# Side-chain chemistry at a nanobody interface with a DUF1330 protein

A surface that mixes charged and nonpolar side chains poses a double problem: a binder must cover the hydrocarbon while giving new partners to the polar groups it removes from water. The site considered here, on a DUF1330 domain-containing protein from Alphaproteobacteria, is largely helical, with prolines and leucines set among glutamates and basic residues. All structures and binding outcomes below are computational predictions, and none comes from an experiment.

Target sequence: MAGYVLHHYNIIDRSRIEELGPRSLPIIEKYGGELIVASPMKTLAGSTSYTNMVMYRFESFEAAVTFYNSEEMIELRKFSSQVIEGFATVVPGHSETESVVKSGYFTR

Starting nanobody: QLQLVESGGGLVQAGGSLRLSCTASGSTYGMGWFRQGPGKEREFVAVIGVESGKTYYVDSVKGRFTISRDNAKNTLYLQMNSLKSEDTAVYYCAAGSPSRLNKLYWGKGTRVTVSS

Predicted structure:
Amino acid sequence: MAGYVLHHYNIIDRSRIEELGPRSLPIIEKYGGELIVASPMKTLAGSTSYTNMVMYRFESFEAAVTFYNSEEMIELRKFSSQVIEGFATVVPGHSETESVVKSGYFTR
Amino acid sequence: QLQLVESGGGLVQAGGSLRLSCTASGSTYGMGWFRQGPGKEREFVAVIGVESGKTYYVDSVKGRFTISRDNAKNTLYLQMNSLKSEDTAVYYCAAGSPSRLNKLYWGKGTRVTVSS
């Protein structure tokens, strides 16, 4: 079952945003992840103060958590917290062969 | 497809200096240097913002290494001074492309050996 890291954020220092890709992509790849979305958001309903999001796909929920809590990512966040601000969540995914029941959708 | 070609590696004595170069075949968003020492994982060394010119270094090289870019030549540099044996590694140039945000492009690497 895939795992997804979703990071919703604002850019607080645009002069340093160019550094994040080259620094983060090798870590994502090391932990078996793939950057699948990195874009400004368009709000369709509700409200949010965040204007941007990224989404990384991992082979499992556990791989996504391991990536986020890795020493490399802890060290990178010392820098990135000066460049972007927001929040990150991890969500379990499902495949064609796995139901939404296994993802925990109905257990809340 | 963005291509990156490094040069300038070699054998140098501890305390010496080397300058690495990396020429990019097209537009880049950000550029950096990474290295992989013997028996070690590849690690981040330095990055430069192509538009901003702002730089960031791993702590172990601060004050000794300088990353820079010649925009007219589309060339990234790493000036390495006060070299130590622990700086022995294959050095890789890396760049993001504005045409493929989910991909980092890599050079083949250039070997630096620091002898005592």

Numbering runs sequentially along each chain and follows no antibody scheme. Initially, binder residues 50 to 55 lie near target S15, R16 and E18, while binder F34, V47, L104 and W106 cover the patch formed by target P22, L25 and P26. In each round a script makes two replacements in the baseline, the best binder so far.

## 1. Positions 49 and 96

The replacements are G to Y at position 49, which grazes target E18 and E19, and G to V at position 96, which has no stable contact. The variant is a better predicted binder and becomes the baseline. In a shifted pose, Y49 rests against target E18 and hydrogen-bonds to its backbone, while binder K54 and Y56 gain a salt bridge and a hydrogen bond, respectively, to that glutamate. V96 only brushes target L25, so the network around E18 is the likelier explanation, although neither replacement is isolated.

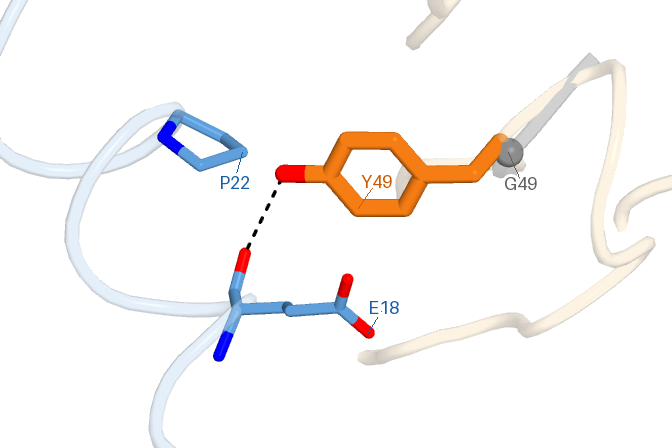
G to Y at position 49 near target E18 and P22, with the old binder laid onto the new pose (old side chain gray, new orange, target blue). Only one of the repeated predictions is pictured each time, with dashes for its possible hydrogen bonds; only those that persist from model to model count as bonds in the text.

## 2. Positions 102 and 104

This round pairs N to I at position 102 with L to V at position 104. N102 hydrogen-bonds to target E34 and the L35 backbone; L104 covers target L25 and P26 and bonds through its backbone to E29. The pair is predicted to be severely damaging and is discarded. No reliable pose emerges, so contacts cannot explain the result.

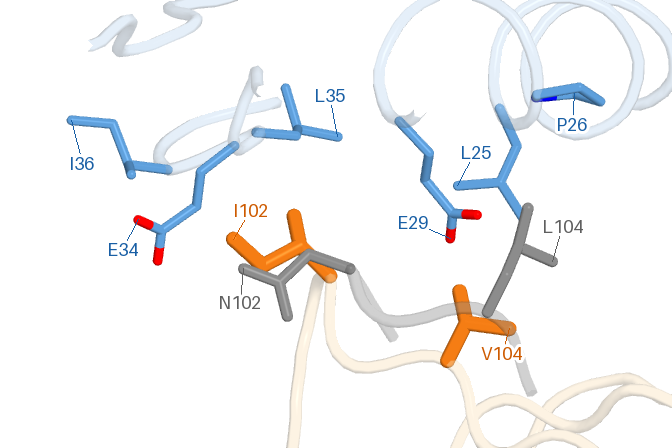
N to I at position 102 and L to V at position 104, near target L25, P26, E29, E34 and L35.

## 3. Positions 103 and 104

K to R at position 103, which skims target L25 and E29, accompanies L to V at position 104, over target L25 and P26. By the model, this variant is far less likely to bind, and the baseline stands. R103 makes no lasting contact, and V104 retains only L25, although binder W106 gains a hydrogen bond to target E29. Valine may be too short to span the nonpolar patch.

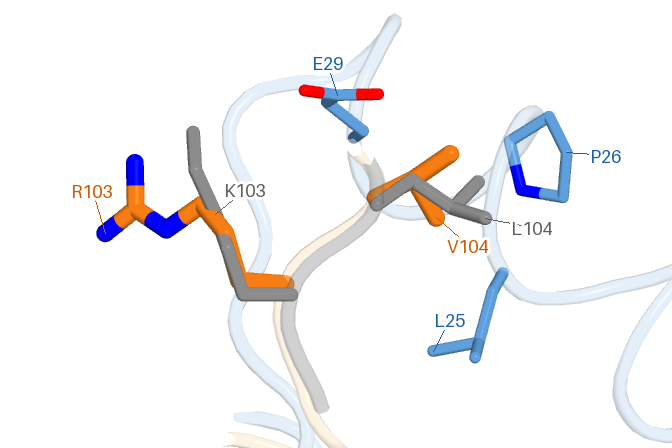
K to R at position 103 and L to V at position 104, near target L25, P26 and E29.

## 4. Positions 56 and 104

Y to F at position 56 alters a ring that lies against target E18 and E19 and hydrogen-bonds to E18. L to I at position 104 reshapes the side chain over target L25 and P26. The pair is predicted to be tolerated, without gain, and is not kept. F56 preserves the packing, suggesting that the hydroxyl is dispensable, and I104 reaches target L25, P26 and E29.

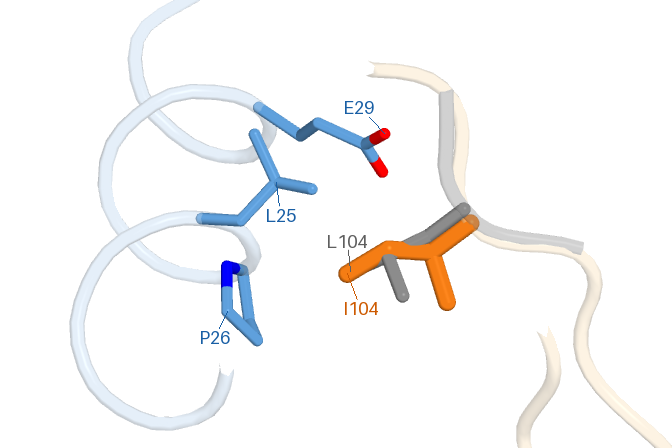
L to I at position 104, beside target L25, P26 and E29.

## 5. Positions 30 and 102

G to W at position 30, previously without a steady partner, joins N to I at position 102, which bonds to target E34 and L35. The modelled interface improves, and both replacements enter the baseline. W30 and Y49 now meet target P22, and W106 bonds to target E29. I102 still touches target L35 but forms no hydrogen bonds, and binder R100 loses its salt bridge to target E34. Aromatic packing around the proline plausibly outweighs the polar losses.

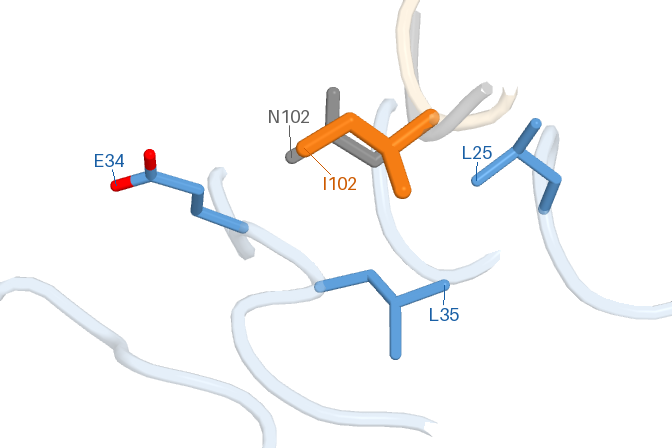
N to I at position 102, beside target L25, E34 and L35.

## 6. Positions 56 and 104

Next come Y to W at position 56, against target E18 and E19, and L to E at position 104, over target L25 and P26. The variant is far inferior by the score and is dropped. W56 keeps its packing and bonds to the target S15 backbone, but E104 and W106 both lose target P26. The new carboxylate also approaches target E29, making repulsion a likely contributor.

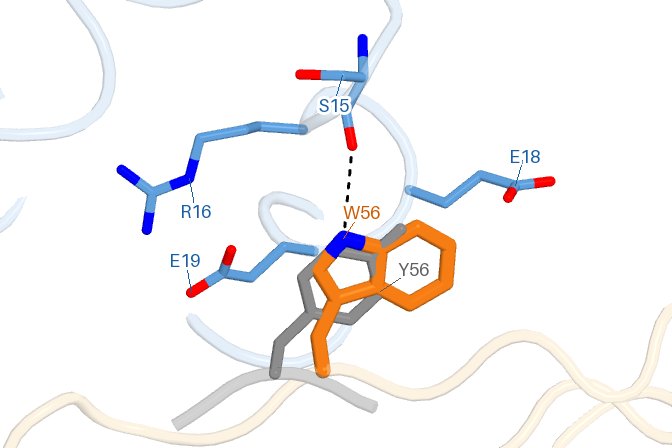
Y to W at position 56, near target S15, R16, E18 and E19.

## 7. Positions 56 and 96

Y to R at position 56, on target E18 and E19, is combined with V to W at position 96, which grazes target L25. The modelled interface deteriorates sharply, leaving the baseline in place. Yet R56 forms a salt bridge with E18, and W96 lies against target L25 and L35. These added contacts do not explain the outcome; crowding or the cost of burying charge might.

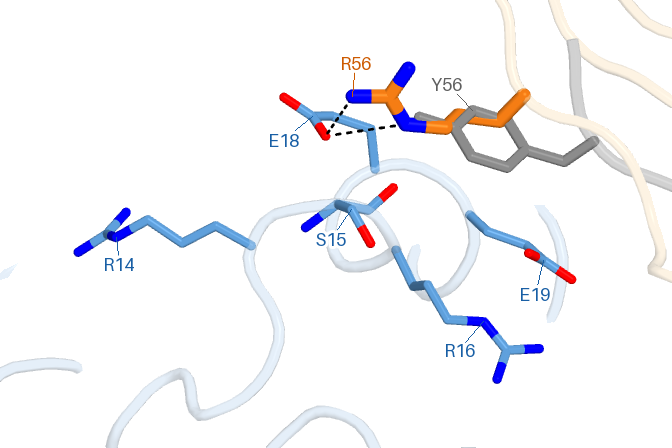
Y to R at position 56, near target S15, E18 and E19.

## 8. Positions 49 and 54

The replacements are Y to G at position 49, which contacts target E18 and P22, and K to R at position 54, a salt-bridge partner of E18. The result is a much poorer predicted binder and is set aside. Both new residues scarcely reach E18. Losing the ring and the ion pair together probably accounts for this, and conserving the charge does not conserve the salt bridge.

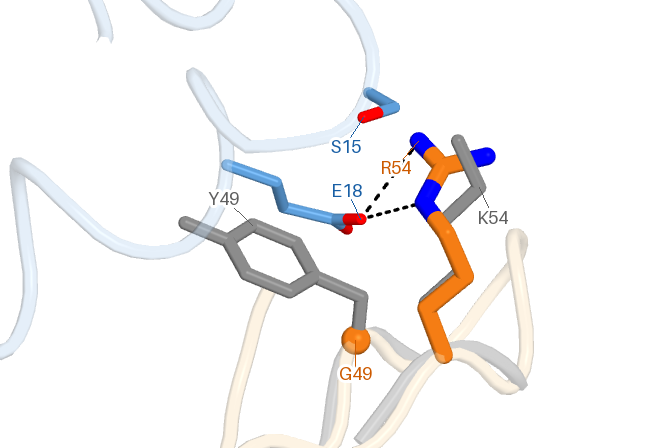
Y to G at position 49 and K to R at position 54, near target S15 and E18, with the old binder laid onto the new pose.

## 9. Positions 96 and 104

V to T at position 96, at the edge of target L25, accompanies L to I at position 104, over target L25 and P26. Predicted binding is essentially unchanged, and the baseline is retained. T96 has no persistent contact, while I104 holds both partners, again suggesting that isoleucine can stand in for leucine.

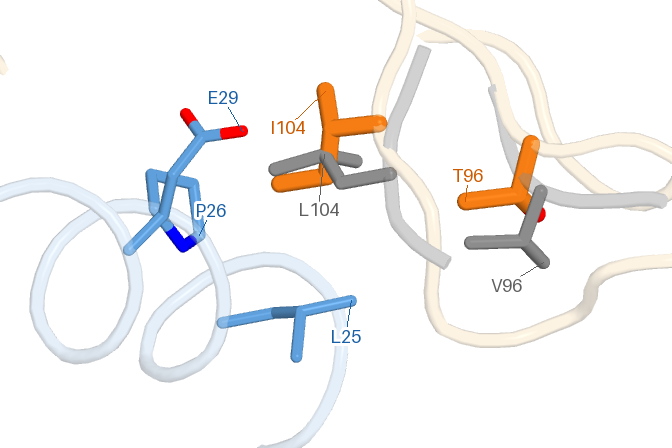
V to T at position 96 and L to I at position 104, near target L25, P26 and E29.

## 10. Positions 49 and 101

This round makes Y to R at position 49, on target E18 and P22, and L to V at position 101, which skims target L25. The pair is predicted to be damaging and is not adopted. V101 merely brushes target E34. R49 still touches E18 but loses P22 and the backbone hydrogen bond, and the K54 salt bridge disappears. Opposite charge alone seems not to replace the fit of tyrosine.

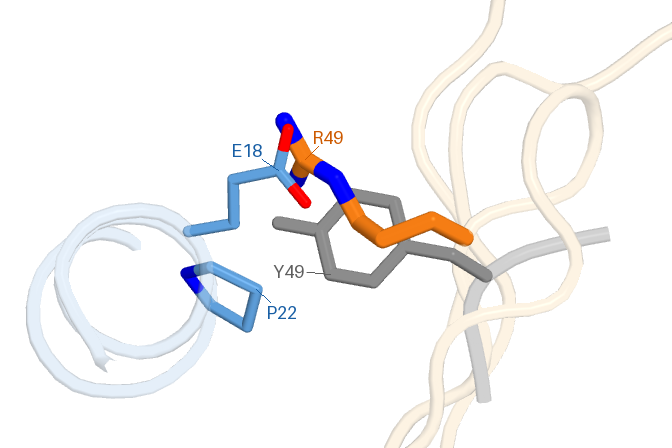
Y to R at position 49, beside target E18 and P22.

## 11. Positions 47 and 56

V to Y at position 47 enlarges a residue resting on target P22, and Y to Q at position 56 changes one lying on target E18 and E19. The model finds this variant much less likely to bind, so the baseline stays. With no dependable pose, crowding at the proline and loss of ring packing remain conjectures.

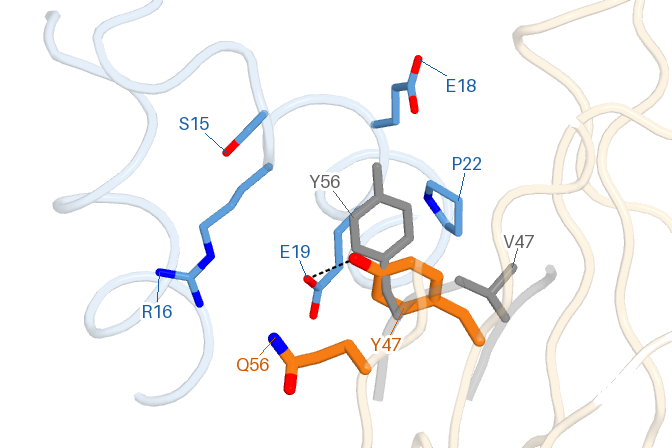
V to Y at position 47 and Y to Q at position 56, near target E18, E19 and P22.

## 12. Positions 49 and 96

Y to G at position 49, on target E18 and P22, and V to G at position 96, near target L25, restore the starting residues. The variant is far inferior by the score and is rejected. The glycines make almost no contact, and K54 loses its salt bridge to target E18 despite being unchanged. Y49 may therefore help to organize its neighbours.

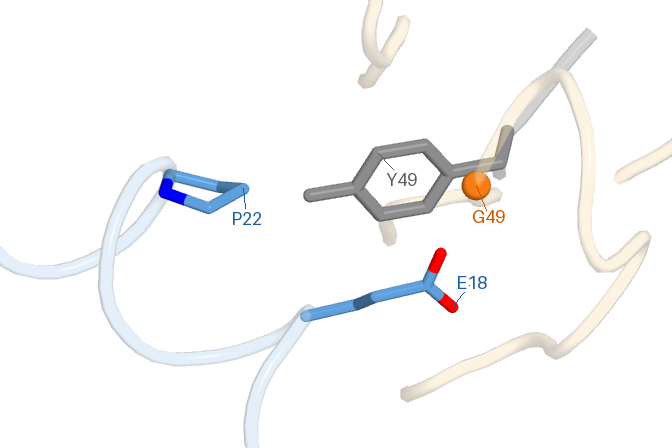
Y to G at position 49, beside target E18 and P22.

## 13. Positions 49 and 56

Y to K at position 49 and Y to L at position 56 exchange both tyrosines that hydrogen-bond to target E18. The combination is predicted to be highly damaging and goes no further. The binder cannot be placed with confidence, so blaming the missing rings is only an inference.

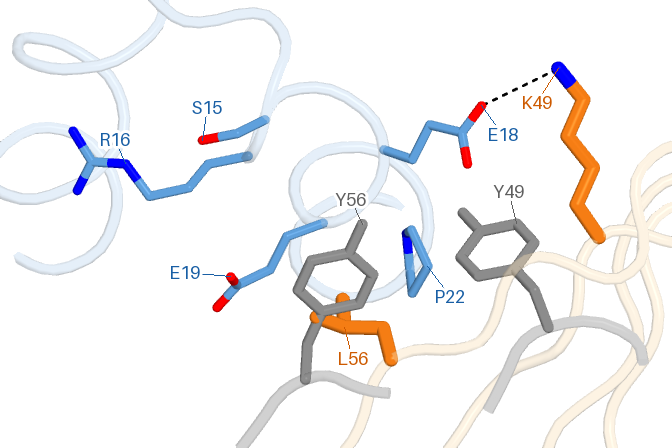
Y to K at position 49 and Y to L at position 56, near target E18, E19 and P22.

## 14. Positions 30 and 54

W to D at position 30, which covers target P22, is paired with K to S at position 54, which forms an ion pair with target E18. A far poorer predicted binder results, and the baseline holds. No trustworthy pose is available, but shedding a ring and making the binder more negative would plausibly suit this glutamate-rich site badly.

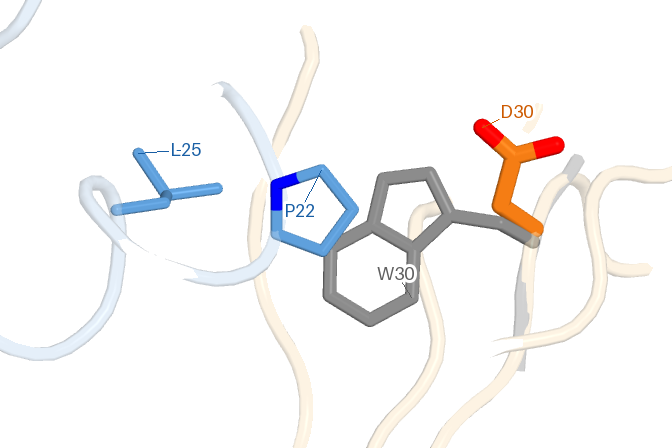
W to D at position 30, near target P22 and L25, with the variant laid onto the earlier pose.

## 15. Positions 49 and 56

Y to L at position 49, on target E18 and P22, comes with Y to W at position 56, on target E18 and E19. The modelled interface deteriorates, and neither is kept. W56 preserves the packing and bonds to E19 instead of E18. L49 touches E18 without the backbone hydrogen bond or the P22 contact, suggesting that nonpolar bulk is insufficient there.

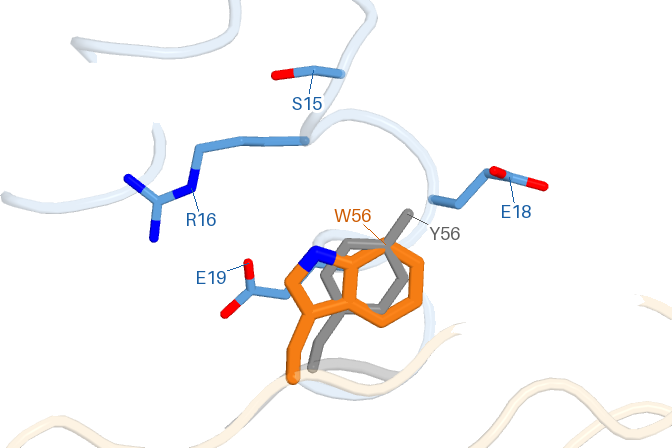
Y to W at position 56, near target S15, R16, E18 and E19.

## 16. Positions 30 and 49

W to F at position 30 and Y to S at position 49 shrink two residues on target P22, the latter also bonded to target E18. The variant is inferior by the score and is discarded. It adopts a different pose, with F30 on target L25, P26 and E29, and S49 bonded to E29. The larger rings may help to fix the binder's position along the helix.

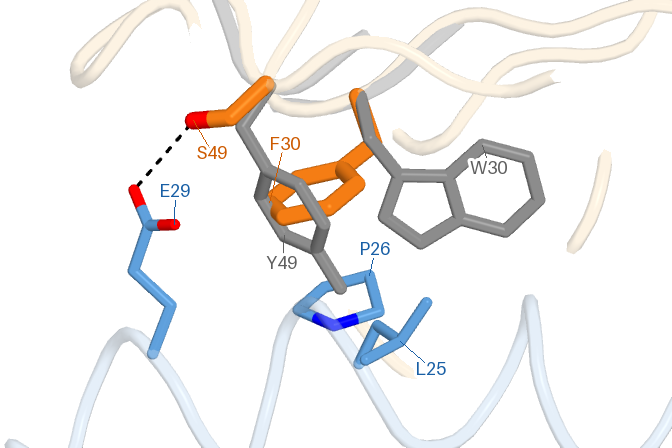
W to F at position 30 and Y to S at position 49, near target L25, P26 and E29, with the old binder laid onto the new pose.

## 17. Positions 99 and 102

S to D at position 99, which lacks a stable contact, accompanies I to N at position 102, against target L35. The pair is predicted to be advantageous and is carried forward. N102 keeps the packing and recovers its hydrogen bond to the L35 backbone, as suits an amide beside a strand. That bond may explain the gain, though an indirect effect of D99, also without a steady partner, cannot be excluded.

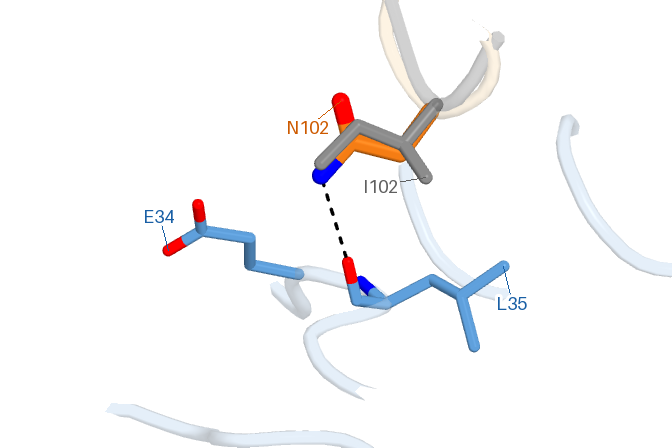
I to N at position 102, beside target E34 and L35.

## 18. Positions 49 and 102

Y to S at position 49 and N to S at position 102 alter residues bonded to the backbones of target E18 and L35, respectively. By the model, the variant is far less likely to bind, and it is not retained. The pose changes: S49 bonds to target E29, while S102 meets target R23 and E75. Serine is probably too short to maintain the earlier anchors.

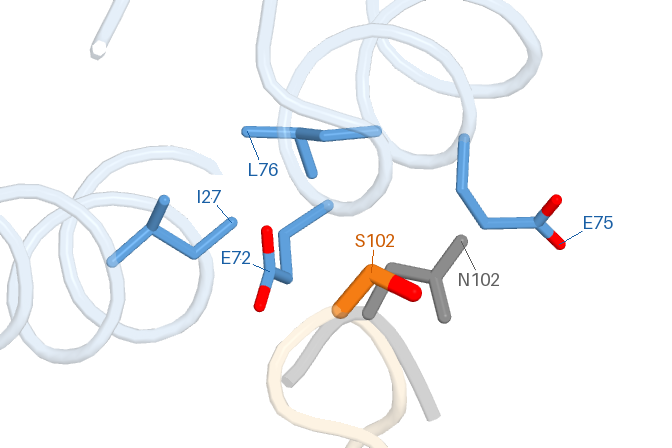
N to S at position 102, near target I27, E72, E75 and L76, with the old binder laid onto the new pose.

## The resulting design

The best design is that of round 17, a far better predicted binder than the start, with a confidently modelled interface. It carries W30, Y49, V96 and D99 as new residues.

Final sequence: QLQLVESGGGLVQAGGSLRLSCTASGSTYWMGWFRQGPGKEREFVAVIYVESGKTYYVDSVKGRFTISRDNAKNTLYLQMNSLKSEDTAVYYCAAVSPDRLNKLYWGKGTRVTVSS

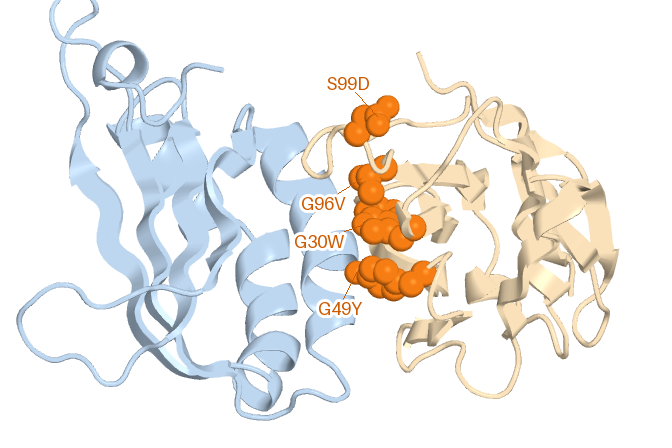
The final complex, with the target pale blue, the binder pale orange and side chains that differ from the start as orange spheres.

## What the target asks of a binder

Because replacements come in pairs, preferences at single positions are inferred. Around target E18, the predictions favor tyrosine at binder position 49, lysine at 54, and tyrosine or phenylalanine at 56. Over target P22, L25 and P26, they favor nonpolar cover: tryptophan at 30 and leucine or isoleucine at 104, supported by binder F34, V47 and W106. At the margins, binder N102 bonds to the target L35 backbone, while binder R100 and E41 pair with target E34 and K30, respectively.

The predictions argue against replacing Y49, placing valine or an acid at 104, and assuming that a new positive charge will help simply because glutamates are near. They favor rings and aliphatic groups fitted to the helix, with polar groups that reach specific partners.